A surface that mixes greasy side chains with arginines poses a chemical problem: a binder must cover the nonpolar patches while leaving nearby charges with either a partner or access to water. Our site, on small ribosomal subunit protein bS6 from a Chloroflexota bacterium, is such a surface.

The target sequence is: MVVLDPNLDDAAIEAMNTRIQTLVTQRGGTIESVDAWGRRRLAYPIGRFRDGVYVLTRLRLPPGATVEIERALKLTESIIRHLLVRAVGLTPAPAAAASQE

The starting minibinder, 94 residues long, is: GPPRYSAEDLRLMAREMIAAAGVDVEIEIGIRTDDDGRYELVAEIRARGRTREIVAPLPAKKDEPLSAELAQDKAAALADLIVLLVEQDEEEDQ

Predicted complex (target, then binder):
């Protein structure tokens, strides 16, 4: 899950999605899907941000790549919140991509 | 400086933040350590006869104090994700 700066325009959002995909693939990962959930209110505000642009990216990572991806996401200014999660038990994970069953 | 958090403090914070987000599902929040000694925040979500487990690895080891900033950030991010997943389930019911 990635939450982008709500002030980005559509072109900047697309460029950021491409950057995230490149950062994943450069570390041996694979992009399975990208779901743009759009602009939503944050459950907990981040400084002055009360909204964010939510993108759920479904991916596969080799072992050890998670730490590198986590660091790269944290250093990316336009990403105001992120969470890497593992859905236990299956690919596909029904919780993260319930529409894909 | 800001206080440092234990693993139990993080678990309780995540549980509190998720409850305050107002999702109407059964959720259990736990924390565990992987084989490399890193913390993992675990959410078990029980909704509509389904059980889901979400595992969020943390960039912190079990022997390291958690900064308040890291704890709050990851707890809030988990709360955001759970709200998204519950909302997606509601849309699929329509």
């Amino acid at each position: 899950m990635v939450v982008l700066d709500p002030n980005l325009d559509d072109a900047a959002i697309e460029a950021m999605n491409t950057r995230i995909q490149t950062l994943v693939t450069q570390r041996g990962g694979t992009i399975e899907s990208v779901d743009a959930w759009g602009r939503r209110r944050l459950a907990y505000p981040i400084g002055r941000f009360r909204d964010g642009v939510y993108v759920l990216t479904r991916l596969r990572l080799p072992p050890g790549a998670t730490v590198e991806i986590e660091r790269a996401l944290k250093l990316t200014e336009s990403i105001i919140r992120h969470l890497l999660v593992r859905a236990v038990g299956l690919t596909p994970a029904p919780a993260a991509a319930a529409s894909q069953e | 400086g800001p206080p440092r958090y234990s693993a139990e403090d993080l678990r309780l914070m995540a549980r509190e933040m998720i409850a305050a987000a107002g999702v109407d599902v059964e959720i259990e929040i736990g924390i565990r350590t992987d084989d490399d000694g890193r913390y993992e925040l675990v959410a078990e979500i029980r909704a509509r006869g389904r059980t889901r487990e979400i595992v969020a690895p943390l960039p912190a080891k079990k022997d390291e104090p958690l900064s308040a900033e890291l704890a709050q950030d990851k707890a809030a991010a988990l709360a955001d994700l759970i709200v998204l997943l519950v909302e997606q389930d509601e849309e699929e019911d329509q």

The structures and binding effects discussed here all come from computation, not from measurement.

At the start, the binder's third strand pairs with the target's backbone at Arg86 and Val88. Its second helix lies across target Met1, Trp37, Arg40, Arg81 and Leu83, and its first helix reaches target Tyr44. Each mutant is compared with the parent sequence, meaning the best binder so far, and mutations always refer to the binder.

The first mutant, R52M/E53R/L78Q/L84V, is expected to reduce affinity. Binder Met52 finds target Leu90, but Arg53 lacks the backbone hydrogen bond that Glu53 makes with target Val88. On the binder's helix, Gln78 largely gives up leucine's contact with target Leu83, while Val84 keeps target Trp37 and Arg40 and adds Tyr54. Poorer strand pairing and lost nonpolar contact may both contribute.

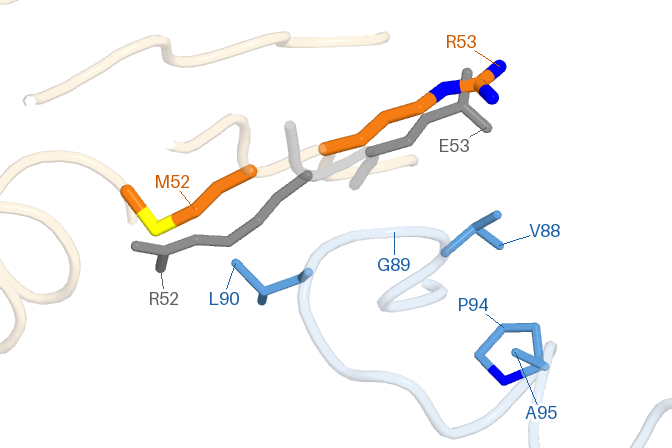
E53R and R52M near target Val88, Gly89 and Leu90, with old side chains in gray, new ones in orange and target residues in blue. Each close-up shows one of several predicted models, with close polar atoms joined by dashes; some don't hold up in repeat predictions, and the text doesn't count them.

M17F/A20S/E53F/A77N is also expected to reduce affinity. Its complex cannot be modelled reliably, so we reason from the parent. There, binder Met17 lies against target Tyr44, Glu53 against target Val88, and Ala77 against target Arg81 and Leu83. Larger side chains might crowd these spots, but no single mutation can be blamed.

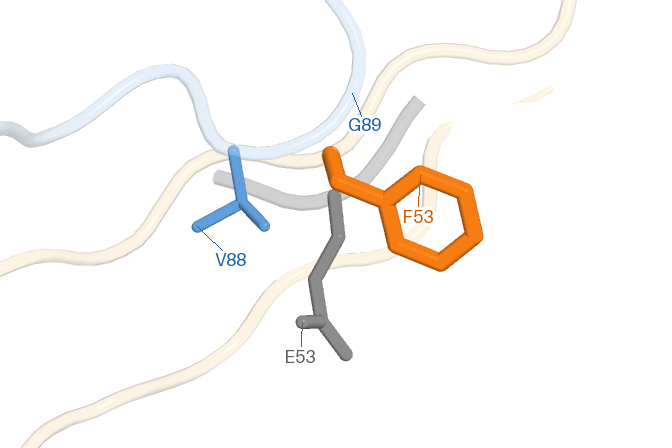
E53F beside target Val88 and Gly89.

With L84Q, the expected effect is enhanced affinity. Binder Leu84 rests against target Trp37 and Arg40. Glutamine keeps that contact, reaches target Tyr54 and hydrogen-bonds to the backbone of target Arg41. Its methylenes can cover nonpolar surface while its amide satisfies a polar group, something neither leucine nor valine can do. This mutant becomes the parent sequence.

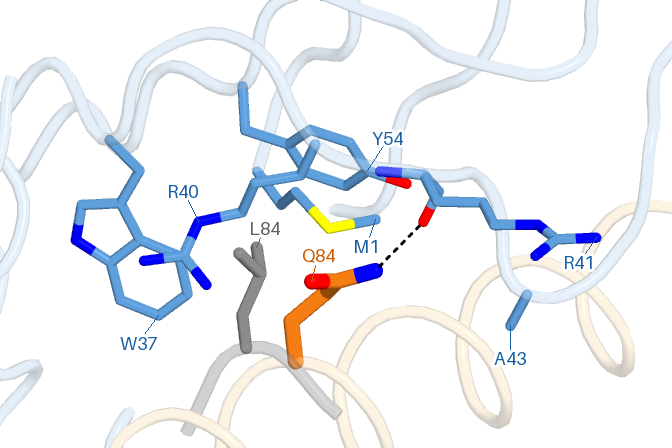
L84Q among target Trp37, Arg40, Arg41 and Tyr54.

A large reduction in affinity is expected from A20F/E40K/I54Q/D80Y. No trustworthy binding geometry emerges. In the parent, binder Asp80 forms a salt bridge with target Arg81 and hydrogen-bonds to target Tyr54 and the Ala43 backbone, a network that a bulky, neutral tyrosine is unlikely to reproduce. E40K, meanwhile, turns the salt-bridge partner of target Arg86 into a like charge. Either could be costly.

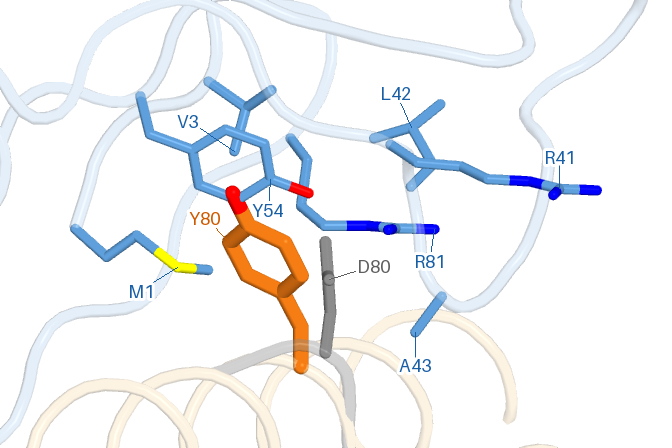
D80Y overlaid on the earlier design's pose, near target Ala43, Tyr54 and Arg81.

E53K is expected to leave affinity essentially unchanged. In the current parent, binder Glu53 only grazes target Val88 and Leu90, whereas Lys53 makes a backbone hydrogen bond with Val88. That contact brings no clear advantage, and the parent is retained.

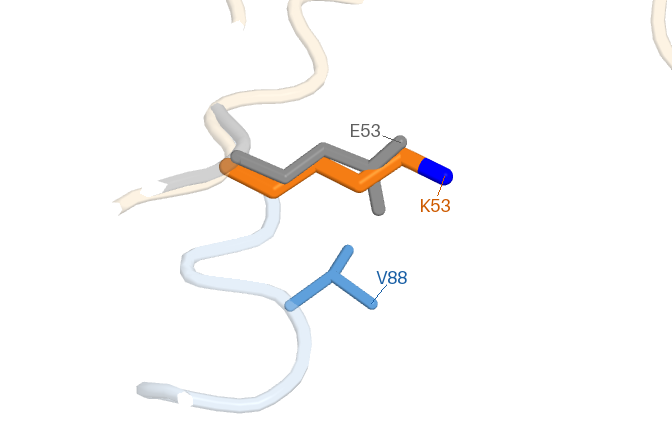
E53K next to target Val88.

For L70Y, too, we expect little change in affinity. Neither leucine nor tyrosine at binder position 70 keeps in contact with the target, so the aromatic ring has nothing to engage. The mutation is not kept.

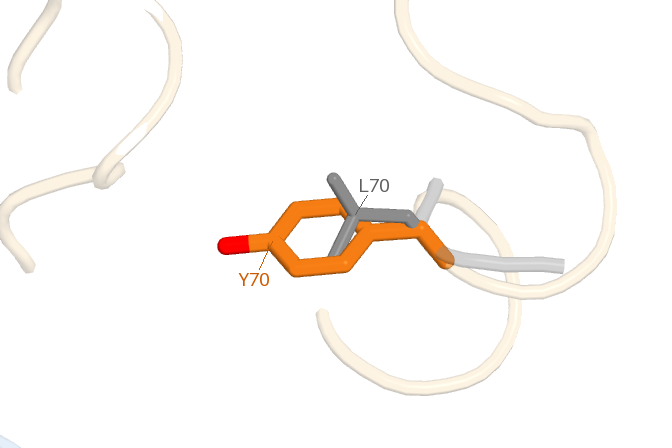
L70Y, with no target residue near enough to draw.

The mutant E16F/M17I/I54M/P59M is expected to reduce affinity sharply. Its placement on the target is uncertain. It alters the binder residues that meet target Tyr44 (Met17), Val85 (Ile54) and Glu70 (Pro59). All the replacements are nonpolar, which suggests that hydrophobicity cannot substitute for the right shape.

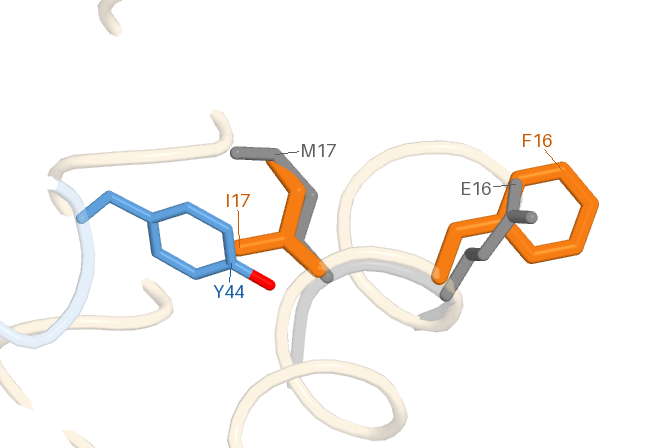
E16F and M17I superimposed on the earlier design's pose, beside target Tyr44.

I18Q is expected to reduce affinity. Binder Ile18 only brushes target Tyr44, and glutamine has no lasting target contact. So small a difference hardly explains the result; perhaps isoleucine supports the binder's own fold.

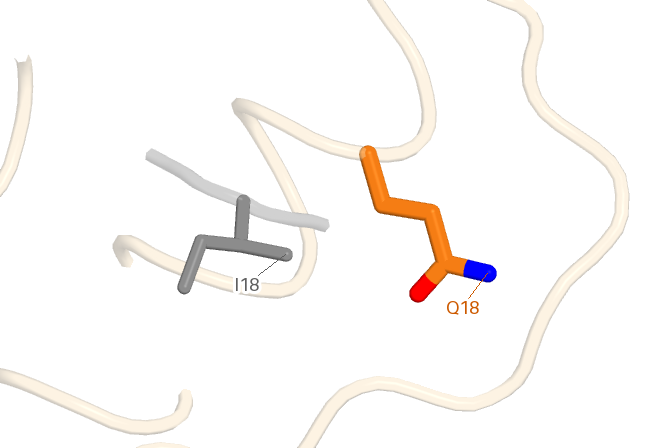
I18Q, with no target residue within drawing range.

We expect L81Q to reduce affinity severely. Binder Leu81 sits against target Met1 and Val85, and with glutamine the complex is no longer predicted with confidence. Compare L84Q, the same substitution about one helical turn away. There the amide finds a hydrogen-bond partner, while here it would probably shed water only to face nonpolar side chains.

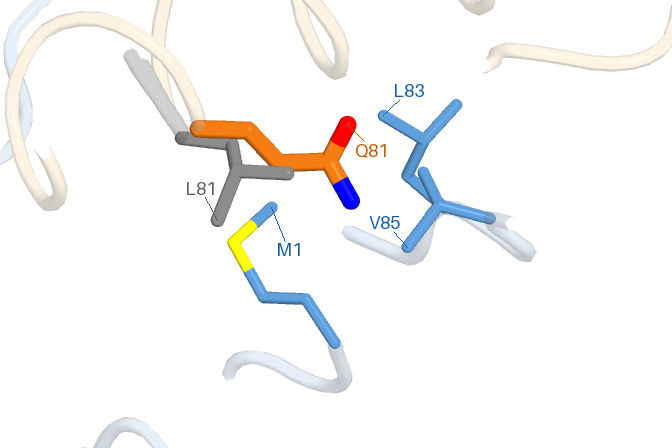
L81Q placed on the earlier design's pose, near target Met1, Leu83 and Val85.

R32P has no appreciable expected effect on affinity. Binder Arg32 lies near target Arg86, and proline removes this meeting of like charges. The repulsion may be weak, or its relief may be offset by putting proline in a strand. The parent stays.

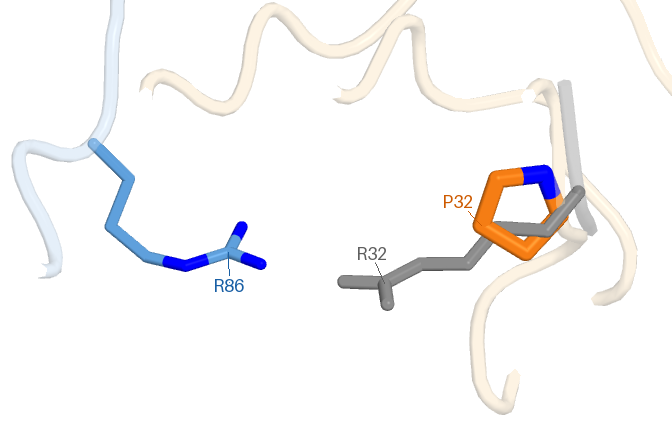
R32P near target Arg86.

Together, I54V/V55T/P57L/Q88R are expected to enhance affinity. Binder Val54 and Thr55 preserve the contacts with target Val85 and Arg86, respectively. Pro57 scarcely reaches the target, but Leu57 lies against target Leu84 and Arg86 and forms a backbone hydrogen bond with Leu84. Proline has no backbone NH, so replacing it plausibly lets the strand pairing extend.

On the helix, binder position 88 trades a hydrogen bond to target Arg40 for a salt bridge with target Asp35 and contact with Trp37. We cannot divide the credit, and all four mutations pass into the parent sequence.

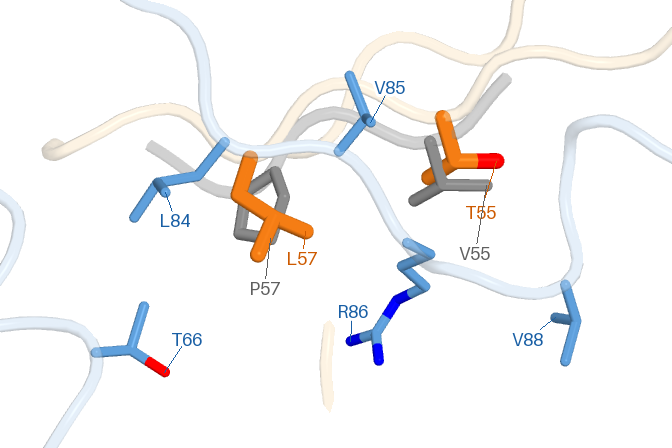
V55T and P57L along target Leu84, Val85 and Arg86.

In this new background, E53K is expected to enhance affinity. Binder Glu53 now pairs with the backbone of target Gly89. Lys53 keeps that bond, lies against Gly89 and also pairs with target Leu90. Beyond it, binder residues 49 to 51 gain contacts with target Pro92 and Ala95.

The new hydrogen bonds involve the backbone, so lysine probably acts indirectly, by favoring an arrangement in which the target's tail runs along the strand. A mutation's value can thus depend on its neighbors. This mutant becomes the parent sequence.

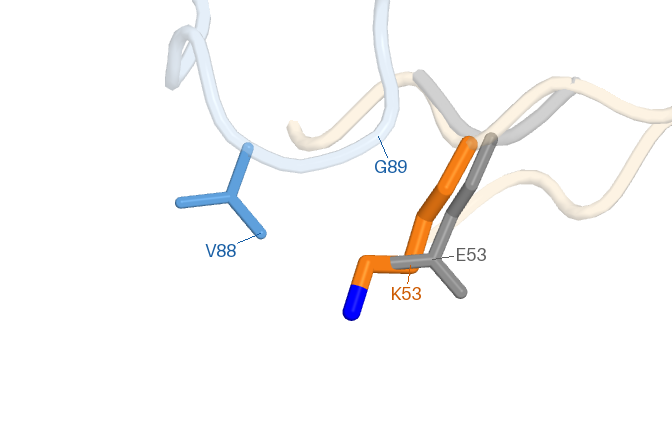
E53K beside target Val88 and Gly89.

E40A/R50K/R52M/A77G is expected to reduce affinity greatly. Binder Ala40 cannot form the salt bridge to target Arg86, and Gly77 loses most of alanine's contact with target Arg81 and Leu83. Binder Lys50 and Met52 shift from target Pro92 toward residues 89 to 91, and backbone pairing with target Ala93 and Ala95 disappears. Several parts of the interface suffer at once.

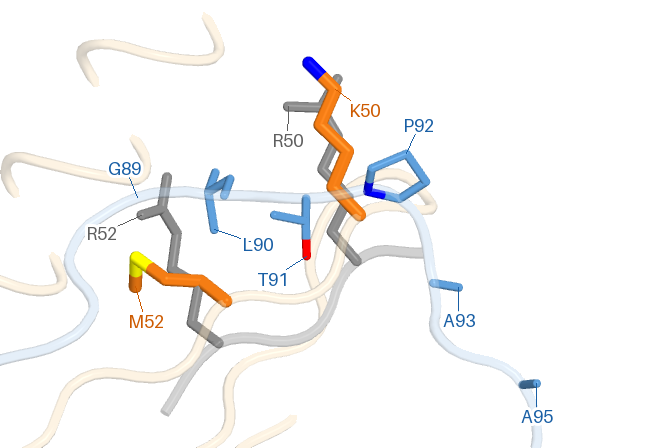
R52M and R50K near the target stretch from Gly89 to Ala95.

From L57D we expect a steep reduction in affinity. Binder Asp57 gains a salt bridge with target Arg86, but loses leucine's side-chain contacts and the backbone bond to target Leu84. Pairing with target Ala93 and Ala95 goes as well. Aspartate is short and poorly suited to strands, and an ion pair apparently cannot repay those losses.

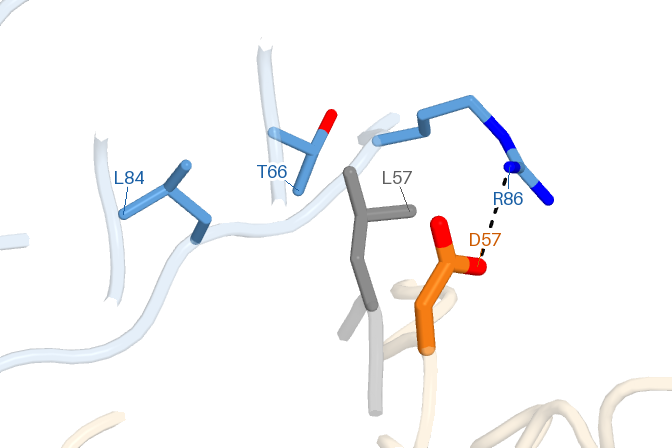
L57D near target Thr66, Leu84 and Arg86.

Affinity is expected to stay about the same with R46E. Binder Arg46 makes only glancing contact with target Ala95, and glutamate settles against it. Alanine offers no charged partner to either, which may explain the indifference. The mutation is not carried forward.

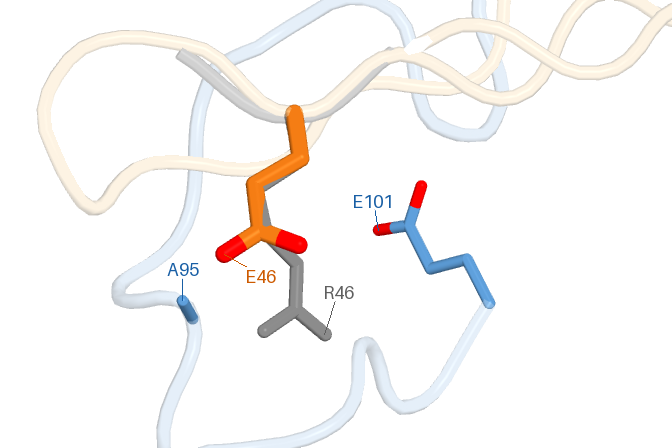
R46E near target Ala95 and Glu101.

D34E/T51L/L81M/R88S brings a large expected reduction in affinity. Binder Glu34 gains a salt bridge with target Arg86, and Ser88 hydrogen-bonds to target Arg40. However, binder positions 81 and 88 both lose target Trp37, and Leu51 abandons threonine's contacts with target Ala93 and Ala95. Again, a new salt bridge seems insufficient when close contacts are lost.

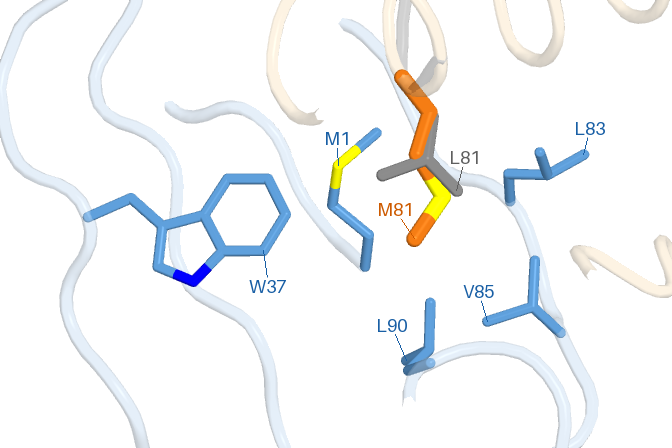
L81M among target Met1, Trp37, Val85 and Leu90.

On its own, E91W is expected to reduce affinity substantially. Binder Glu91 forms a salt bridge with target Arg40, whereas tryptophan finds no stable contact. Binder Glu87 takes over the bridge, yet distant contacts with target Pro92, Ala93 and Ala95 vanish. The local chemistry does not fully explain this.

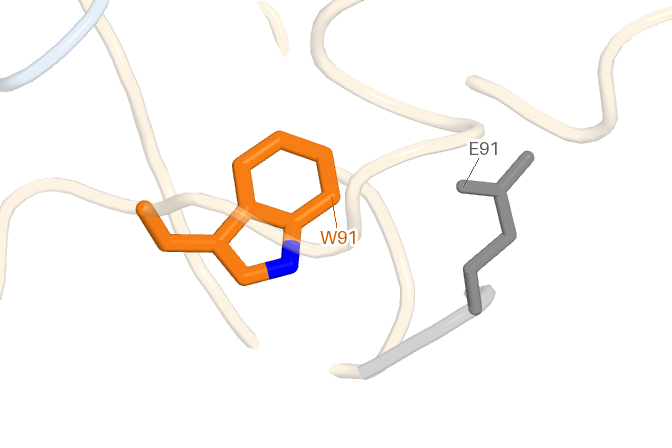
E91W, with the old binder laid onto the new pose and no target residue close enough to show.

We expect much reduced affinity for E40A/R52M/V54T/V83M. Binder Met83 retains target Ala43, and Thr54 exchanges contact with target Val85 for a hydrogen bond to the target's Ala87 backbone. Binder Ala40 loses target Arg86, while Met52 loses target Pro92 and the hydrogen bond to Leu90. E40A and R52M have appeared together before, which makes them suspects, though neither is tested alone.

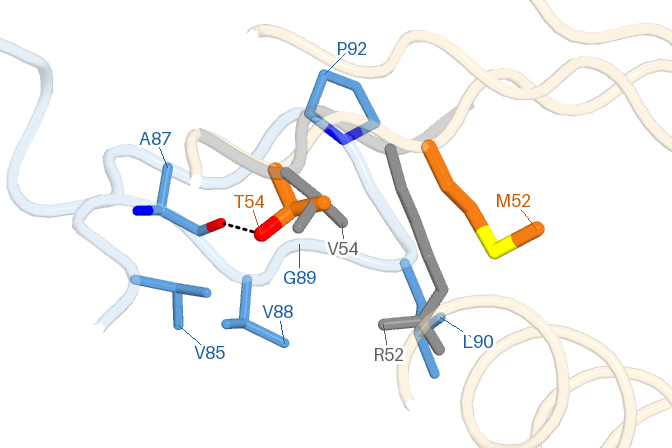
R52M and V54T near target Val85, Ala87, Leu90 and Pro92.

M17Y/T55Q/L85V/R88E is expected to reduce affinity strongly. Binder Tyr17, Gln55 and Val85 keep their respective contacts with target Tyr44, Arg86 and Trp37. Binder Glu88 leaves Trp37 but turns a like-charge encounter with target Arg40 into a salt bridge. These local changes look mild; the loss of contacts with target Pro92 and Ala95 may matter more.

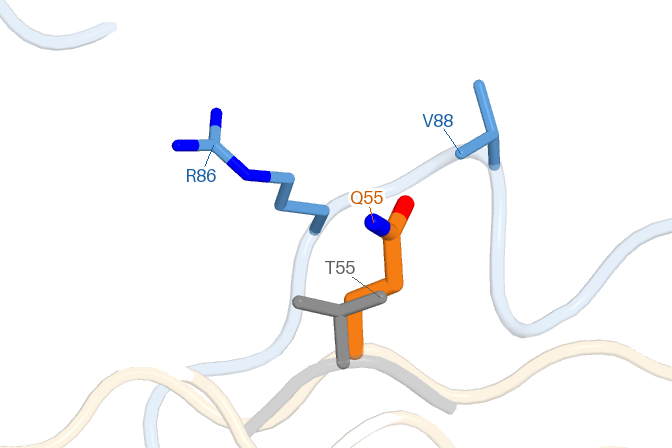
T55Q beside target Arg86 and Val88.

The best design overall carries E53K/I54V/V55T/P57L/L84Q/Q88R. It is expected to have much higher affinity than the starting binder, and its interface is modelled with confidence.

Its sequence is: GPPRYSAEDLRLMAREMIAAAGVDVEIEIGIRTDDDGRYELVAEIRARGRTRKVTALLPAKKDEPLSAELAQDKAAALADLIVQLVERDEEEDQ

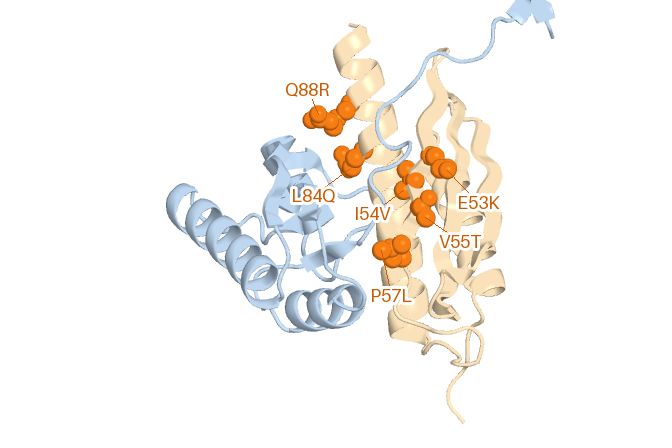
The whole final complex, with the target in pale blue, the binder in pale orange and side chains that differ from the start as orange spheres.

What, then, does this target want? The predictions favor a long binder strand, with residues 49 to 57 running along the target from Ala95 back to Leu84. Binder position 57 suits a nonpolar side chain such as leucine, and lysine helps at 53 once the neighboring changes are present. Thr51, Arg52 and the pairing of Glu40 with target Arg86 look worth keeping, although that evidence comes from combined mutations.

On the binder's second helix, the predictions favor nonpolar leucine at 81 against target Met1, Trp37 and Val85, glutamine at 84 to hydrogen-bond around target Arg40, Arg41 and Tyr54, and glutamate at 91 facing target Arg40. Less directly, they support a small alanine at 77 and the polar network of Asp80.

They disfavor glutamine at binder positions 18 and 81, aspartate at 57 and tryptophan at 91. More broadly, they argue against gaining a salt bridge at the cost of backbone pairing or close nonpolar contact.